Engineer: The target is a DUF6894 domain-containing protein from Bradyrhizobium.

Target sequence: MRRFFFDLMLGNIVKIDPGGMVFECPEATFVVANEMASHLFVWRDDLRGRDACIRVRDTDGREIYRAAVWSENLEKVGWDEV

Starting minibinder: SSEMWRKYKRKIEEVAEEVEDMEEKREKFREVIAEFKEEVEEEGDVEAIKLLIKSLENSQNPVIRAARFFLKEELEEFLERLARQ

Predicted starting complex, target first:
């Protein structure tokens, strides 16, 4: 069981997840991050075009996954490229 | 002791789990929060605000985790407004 955190990234602003969620495997966090991003895409028009994403972070502060908030457009976003 | 925060936590969970349409979820969340604010003002139970915020931060529901980005801000504004009175 490992704890992961789901931060909202808005350009240079980070809204930290203080509570996190506990998972048995890291891959389960991808589904949660994608679901969060999908709902934010619908709910927050003000995030579109602002490079918003959900960042999954482990307890060491290491990023393991990112979900872009505006996936419907499938625009290439420099922040999400490796 | 305050049980009000538990009532509204349950209402938020019901919206997240039972409402299918994402736009409708947002509207229902706002209705629940408006109802909560009214009851806090009627009862004077300011501690219920802090407890609800903490419960949203620790939720295991992905929809509520996404909603916390605006629900927490709204609740913190409400708490700050009451503290100025």
């Amino acid at each position: 069981m490992r704890r992961f955190f789901f931060d909202l990234m808005l350009g240079n602003i980070v809204k930290i997840d203080p509570g996190g969620m506990v998972f048995e495997c890291p891959e389960a966090t991808f589904v949660v991050a994608n679901e969060m991003a999908s709902h934010l895409f619908v709910w927050r028009d003000d995030l579109r075009g602002r490079d918003a994403c959900i960042r999954v972070r482990d307890t060491d502060g290491r990023e393991i996954y990112r979900a872009a908030v505006w996936s419907e457009n499938l625009e290439k976003v420099g922040w999400d490229e490796v | 002791s305050s049980e009000m925060w538990r009532k509204y936590k349950r209402k938020i969970e019901e919206v997240a789990e039972e409402v299918e349409d994402m736009e409708e979820k947002r509207e229902k969340f706002r209705e629940v929060i408006a109802e909560f604010k009214e009851e806090v003002e009627e009862e004077g139970d300011v501690e219920a605000i802090k407890l609800l915020i903490k419960s949203l931060e620790n939720s295991q529901n992905p929809v509520i985790r996404a909603a916390r980005f605006f629900l927490k801000e709204e609740l913190e504004e409400f708490l700050e407004r009451l503290a100025r009175q």

Analyst: All structures and binding effects here are computed predictions, not measurements.

Engineer: Is the Met22→Pro/Arg65→His mutant a weaker or stronger partner for the target?

Analyst: Stronger, the prediction suggests. His65 trades arginine's salt bridge to target Asp17 for a hydrogen bond and close packing, still lying against Gly20, Met21 and Met36. Pro22 keeps its backbone hydrogen bond to target Trp43, and binder Arg26 and Gln60 gain bonds to the target's backbone. Either substitution could be responsible, and both enter the template, the design we build on.

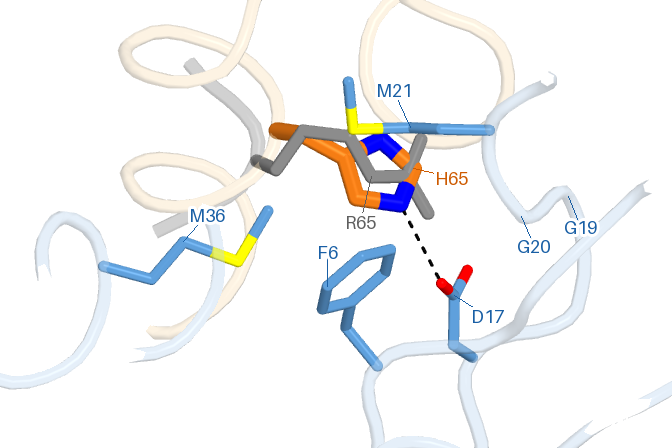
Arg65→His near target Asp17, Gly20 and Met36, with the old side chain gray, the new one orange and target residues blue. Throughout, dashed lines are the polar contacts of just the one model drawn; only those that persist from model to model count as bonds in the text.

Engineer: Briefly: His65→Tyr/Glu73→Asp and binding?

Analyst: Predicted to impair it greatly. Tyr65 adds contacts with target Phe6 and the Gly20 backbone, but binder Gln60 loses its hold on Gly20, Met21 and Val22, perhaps displaced by the larger ring. The shorter Asp73 keeps a salt bridge to target Lys15 but loses the one to Arg44. The template stays.

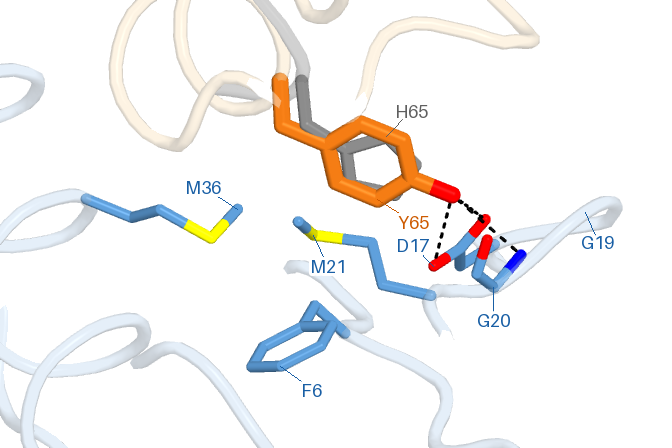
His65→Tyr among target Phe6, Asp17, Gly20 and Met21.

Engineer: What's the likely effect of Pro62→Glu/Val63→Ala/Phe70→Ile, all in the binder's fourth helix?

Analyst: Likely a gain in binding. Glu62 hydrogen-bonds to target His39 and the Met36 backbone, which proline's side chain cannot do, though it sits near the like-charged Glu35. Ala63 only grazes the target, while Ile70 touches Arg44 as well as Trp43. The credit can't be divided, and all three carry forward.

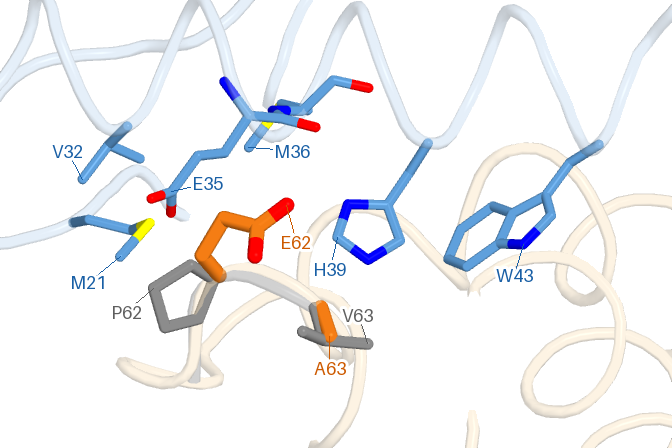
Pro62→Glu and Val63→Ala beside target Glu35, Met36, His39 and Trp43.

Engineer: Does Glu23→Leu/Lys72→Pro strengthen or weaken the complex?

Analyst: Weakens it severely, in the model. Leu23 meets target Val42 as glutamate did, and Lys72 only brushed target Pro18. But proline lacks the amide hydrogen a helix needs, so it may distort the fourth helix, where Glu62 loses contacts. Neither is kept.

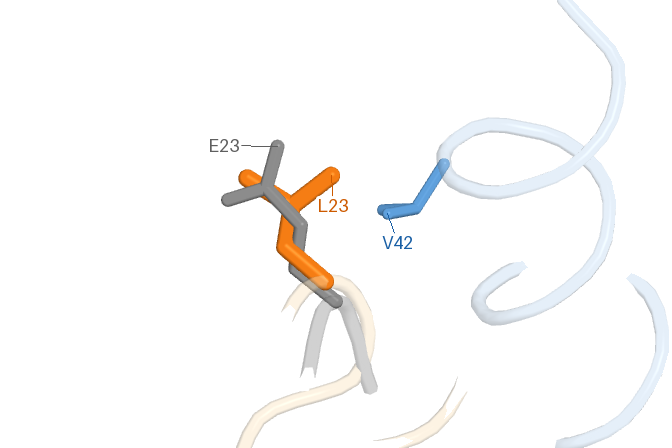
Glu23→Leu next to target Val42.

Engineer: Is Phe69→Leu/Ile70→Met a weaker or stronger partner?

Analyst: Much weaker, the model indicates. Phe69 fills a hydrophobic pocket of target Leu8, Met36, Leu40 and Ile54. The smaller leucine no longer reaches Ile54 and loses a backbone hydrogen bond to Arg44, while Met70 keeps Trp43 but leaves Arg44. An underfilled pocket is a plausible cause. The template stands.

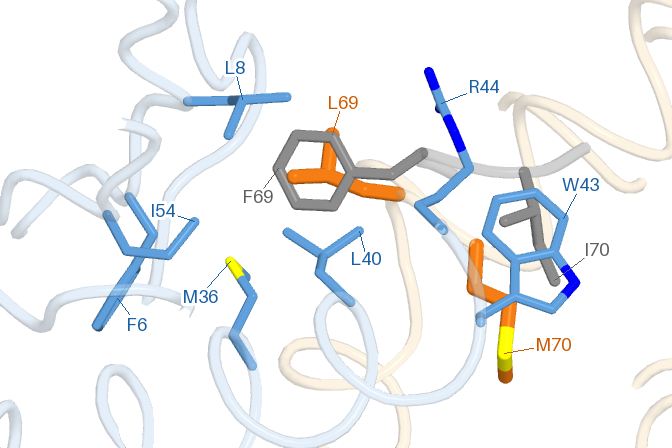
Phe69→Leu and Ile70→Met with target Leu8, Leu40, Trp43, Arg44 and Ile54.

Engineer: Briefly: Pro22→Ile/Phe69→Trp and binding?

Analyst: Expected to impair it sharply. Trp69 leaves target Leu40 and Ile54 for Asp7, Lys15, Ile16 and Asp17, as though too large for the pocket. Ile22 also loses the backbone bond to target Trp43, so both may contribute. Both are dropped.

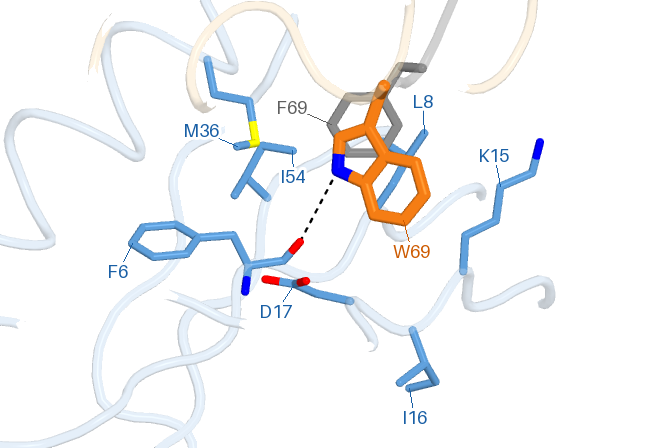
Phe69→Trp near target Leu8, Lys15, Asp17 and Ile54.

Engineer: What's the likely effect of Ala63→Val/Ile70→Leu?

Analyst: Likely a gain, though the contacts don't explain it. The restored Val63 only skims target His39 and Trp43, Leu70 keeps Trp43 but loses Arg44, and binder Glu62 gives up its hydrogen bonds. Leucine suits a helix better than isoleucine, which might help. This becomes the template.

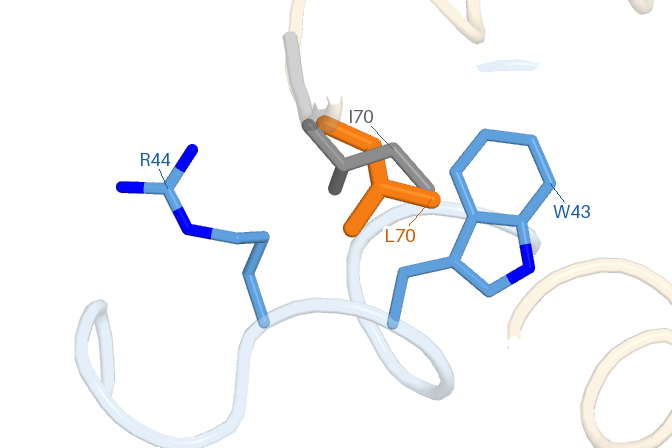
Ile70→Leu beside target Trp43 and Arg44.

Engineer: Does Gln60→Tyr/Glu62→Tyr/His65→Trp strengthen or weaken the complex?

Analyst: It is predicted to weaken it drastically, and the binder can't be placed reliably. In the template, loop residue Gln60 bonds to the backbone of target Gly20 and Val22, Glu62 lies against Val32 and Glu35, and His65 bonds to Asp17. Three large rings may overcrowd this patch. None is kept.

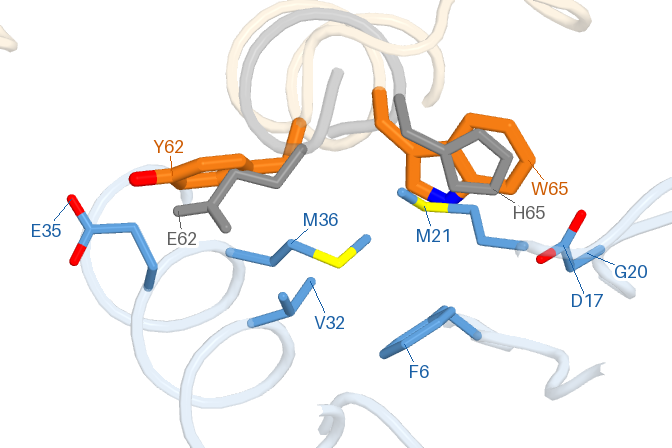
His65→Trp and Glu62→Tyr with target Asp17, Met21, Val32 and Glu35.

Engineer: Is Glu57→Gln/Glu62→Ala a weaker or stronger partner?

Analyst: Apparently neither, as modelled. Gln57 rests on target Pro18 as glutamate did. Ala62 keeps Val32 and loses both the contact and the charge repulsion with Glu35, which may cancel out. Neither binder charge seems essential. The template is unchanged.

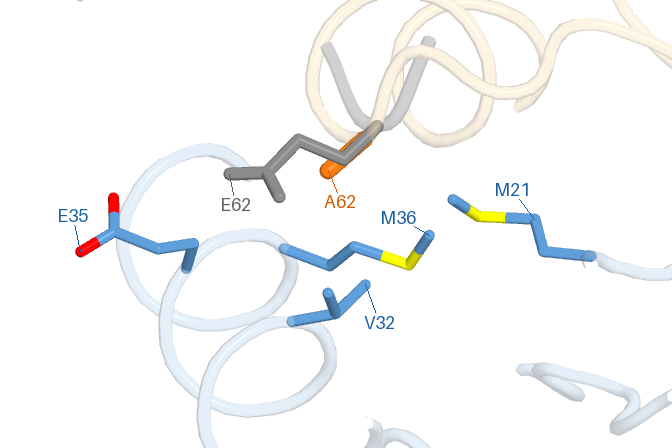
Glu62→Ala near target Val32, Glu35 and Met36.

Engineer: Briefly: Arg68→Glu/Glu73→Arg and binding?

Analyst: Predicted to impair it badly, leaving no dependable docked structure. Binder Arg68 pairs with target Asp17 and bonds to the Phe6 backbone, while binder Glu73 pairs with target Lys15. Reversing both would put like charges together, which probably explains the loss. The template stays.

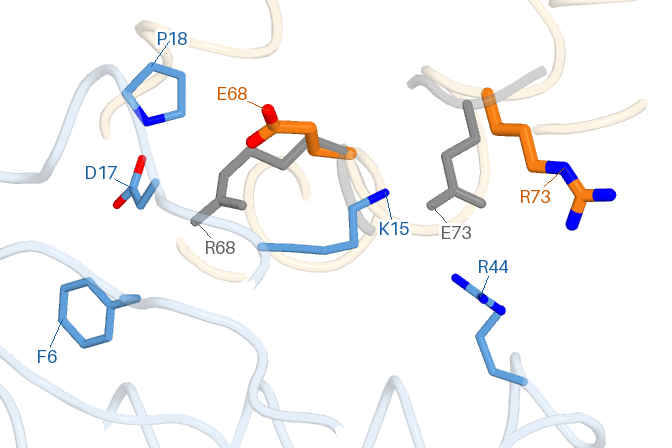
Arg68→Glu and Glu73→Arg with target Phe6, Lys15 and Asp17.

Engineer: What's the likely effect of Glu23→Arg/Lys25→Ser, in the second helix?

Analyst: Likely no real change in binding. Arg23 touches target Val42 despite the reversed charge, and Ser25 replaces lysine's packing against target Trp43 with a hydrogen bond to it. Both sites seem to accept other polar residues, but neither substitution is adopted.

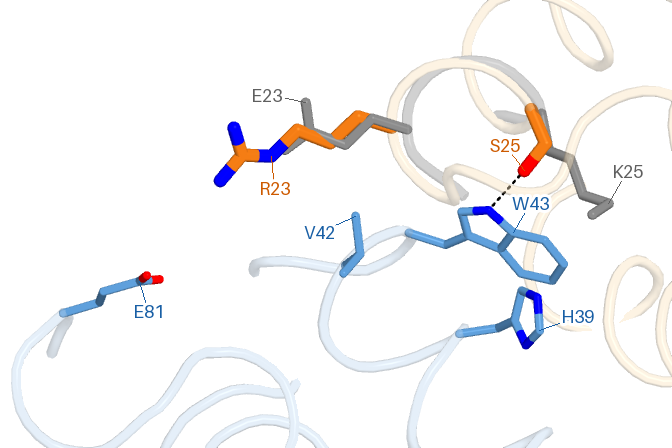
Glu23→Arg and Lys25→Ser beside target Val42 and Trp43.

Engineer: Does Glu23→Gln/Ser59→Lys/His65→Phe strengthen or weaken the complex?

Analyst: Weakens it greatly in the prediction, with no trustworthy binding arrangement. Phenylalanine can't make histidine's hydrogen bond to target Asp17, so it is a suspect. But Lys59 also adds bulk where serine just grazed target Gly20 and Met21. Gln23 looks a milder change beside Val42. All are discarded.

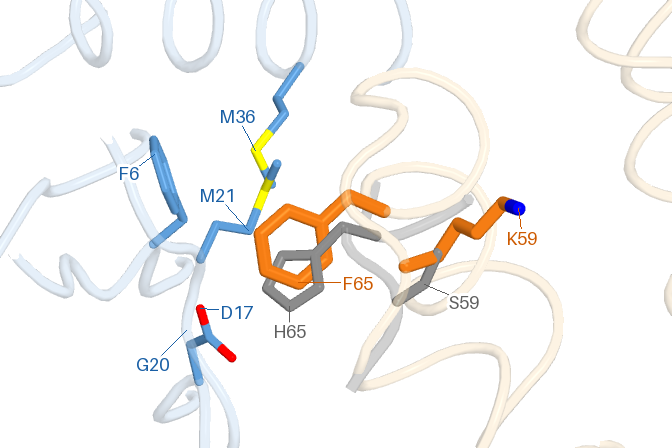
His65→Phe and Ser59→Lys near target Asp17, Gly20 and Met21.

Engineer: Is Glu23→Arg/His65→Lys a weaker or stronger partner?

Analyst: Weaker, by the prediction. Arg23 still touches target Val42 and seemed harmless earlier, which points to Lys65. It gains a salt bridge to target Asp17 and a bond to the Gly20 backbone, yet loses histidine's packing against Asp17. A compact polar ring may fit better than a flexible charged chain. The template holds.

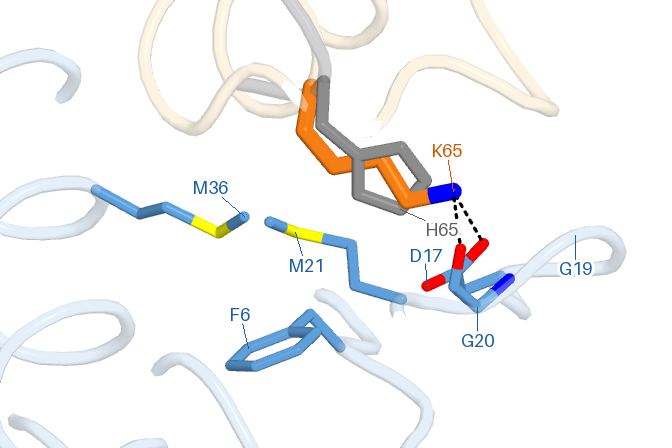
His65→Lys among target Asp17, Gly20, Met21 and Met36.

Engineer: Briefly: Arg26→Trp/His65→Phe and binding?

Analyst: Expected to impair it heavily, and the binder's position becomes uncertain. Phe65 again removes the hydrogen-bonding partner of target Asp17. Tryptophan is also unlikely to reproduce Arg26's bonds to the backbone of target Val42 and Trp43. Either could be costly, and neither is kept.

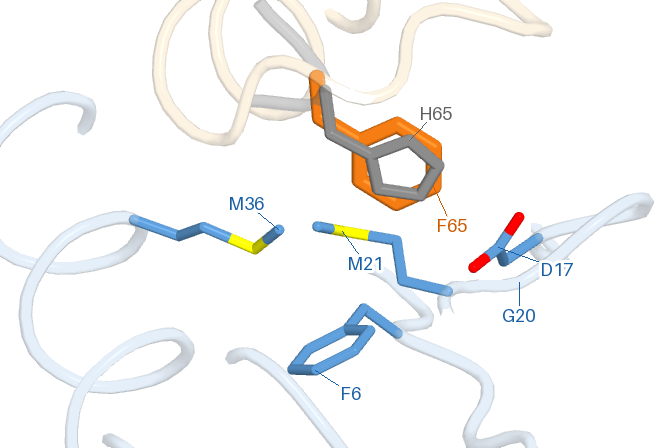
His65→Phe with target Phe6, Asp17 and Met36.

Engineer: What's the likely effect of Lys25→Tyr/Arg26→Met?

Analyst: Likely a large loss in binding. Met26 still lies against target Trp43, but its side chain can't donate arginine's hydrogen bonds. Tyr25 shifts from Trp43 to target His39, and binder Phe29 loses Trp43 too. The grip around that tryptophan seems to loosen, so the template remains.

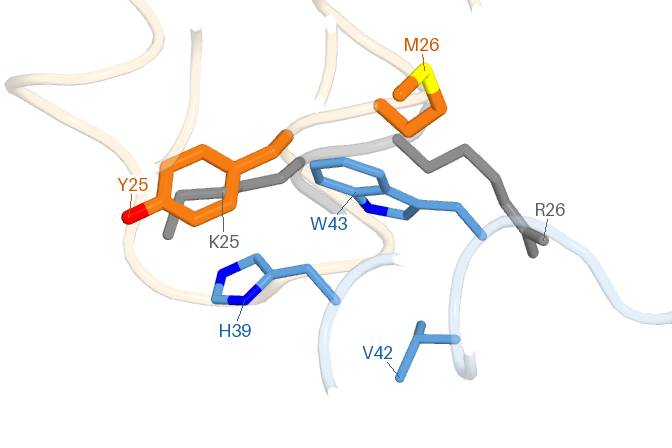
Arg26→Met and Lys25→Tyr beside target His39, Val42 and Trp43.

Engineer: Does Glu23→Arg/Arg26→Lys strengthen or weaken the complex?

Analyst: Does neither, in the model. Arg23 stays against target Val42. Lys26 loses the bond to Val42 but keeps both the packing and the backbone bond with Trp43, suggesting that a long, positive hydrogen-bond donor is enough here. The template doesn't change.

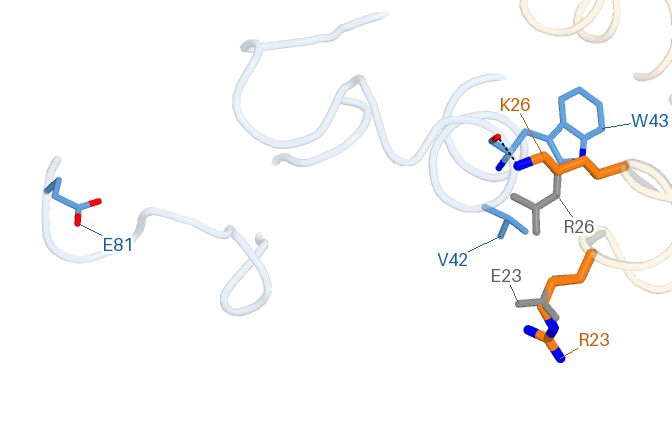
Arg26→Lys and Glu23→Arg near target Val42 and Trp43.

Engineer: Is Glu23→Gln/Gln60→Met/Glu73→Asp a weaker or stronger partner?

Analyst: Neither, the prediction suggests. Gln23 keeps target Val42, and Asp73 keeps the salt bridge to target Lys15. Met60 still touches Met21 but gives up glutamine's backbone bonds, so those look dispensable. Tolerance of Asp73 here also casts suspicion on Tyr65 in the earlier pairing, though the template differed. These substitutions aren't adopted.

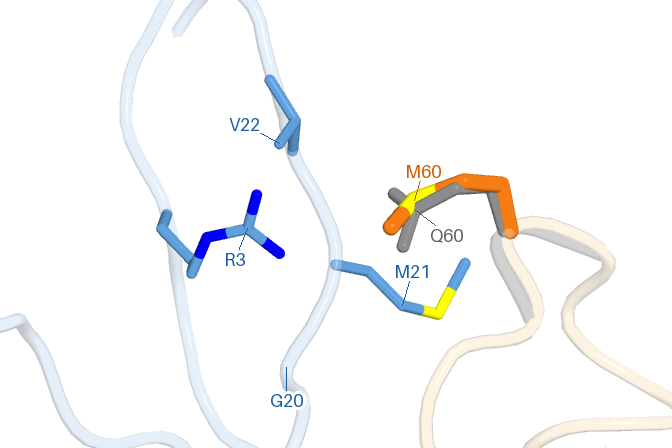
Gln60→Met with target Gly20, Met21 and Val22.

Engineer: Which design comes out best overall?

Analyst: The current template, which differs from the start by Met22→Pro/Pro62→Glu/Arg65→His/Phe70→Leu. It is predicted to bind far better, with a confidently modelled interface.

Final sequence: SSEMWRKYKRKIEEVAEEVEDPEEKREKFREVIAEFKEEVEEEGDVEAIKLLIKSLENSQNEVIHAARFLLKEELEEFLERLARQ

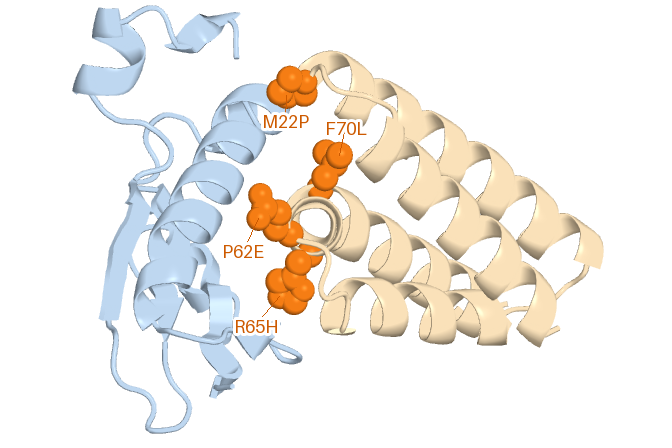
The final complex, with the target pale blue, the binder pale orange and side chains that differ from the start as orange spheres.

Engineer: What does this target want from a binder?

Analyst: Substitutions came in groups, so single-position preferences are inferences. The predictions favor phenylalanine at binder position 69, in the pocket of target Leu8, Leu40 and Ile54. They favor surrounding target Trp43 with binder Pro22, Phe29, small Ala66 and Ala67, and Leu70, with arginine or lysine at 26 bonding to its backbone. Target Asp17 is best met by binder His65 and Arg68, and target Lys15 by an acidic residue at 73. Binder positions 23, 57, 60 and 62 allow some variation.

The predictions disfavor larger rings or lysine at binder position 65, a smaller or larger side chain at 69, hydrophobic replacements at 26, reversing the charges at 68 and 73, and proline well inside the fourth helix.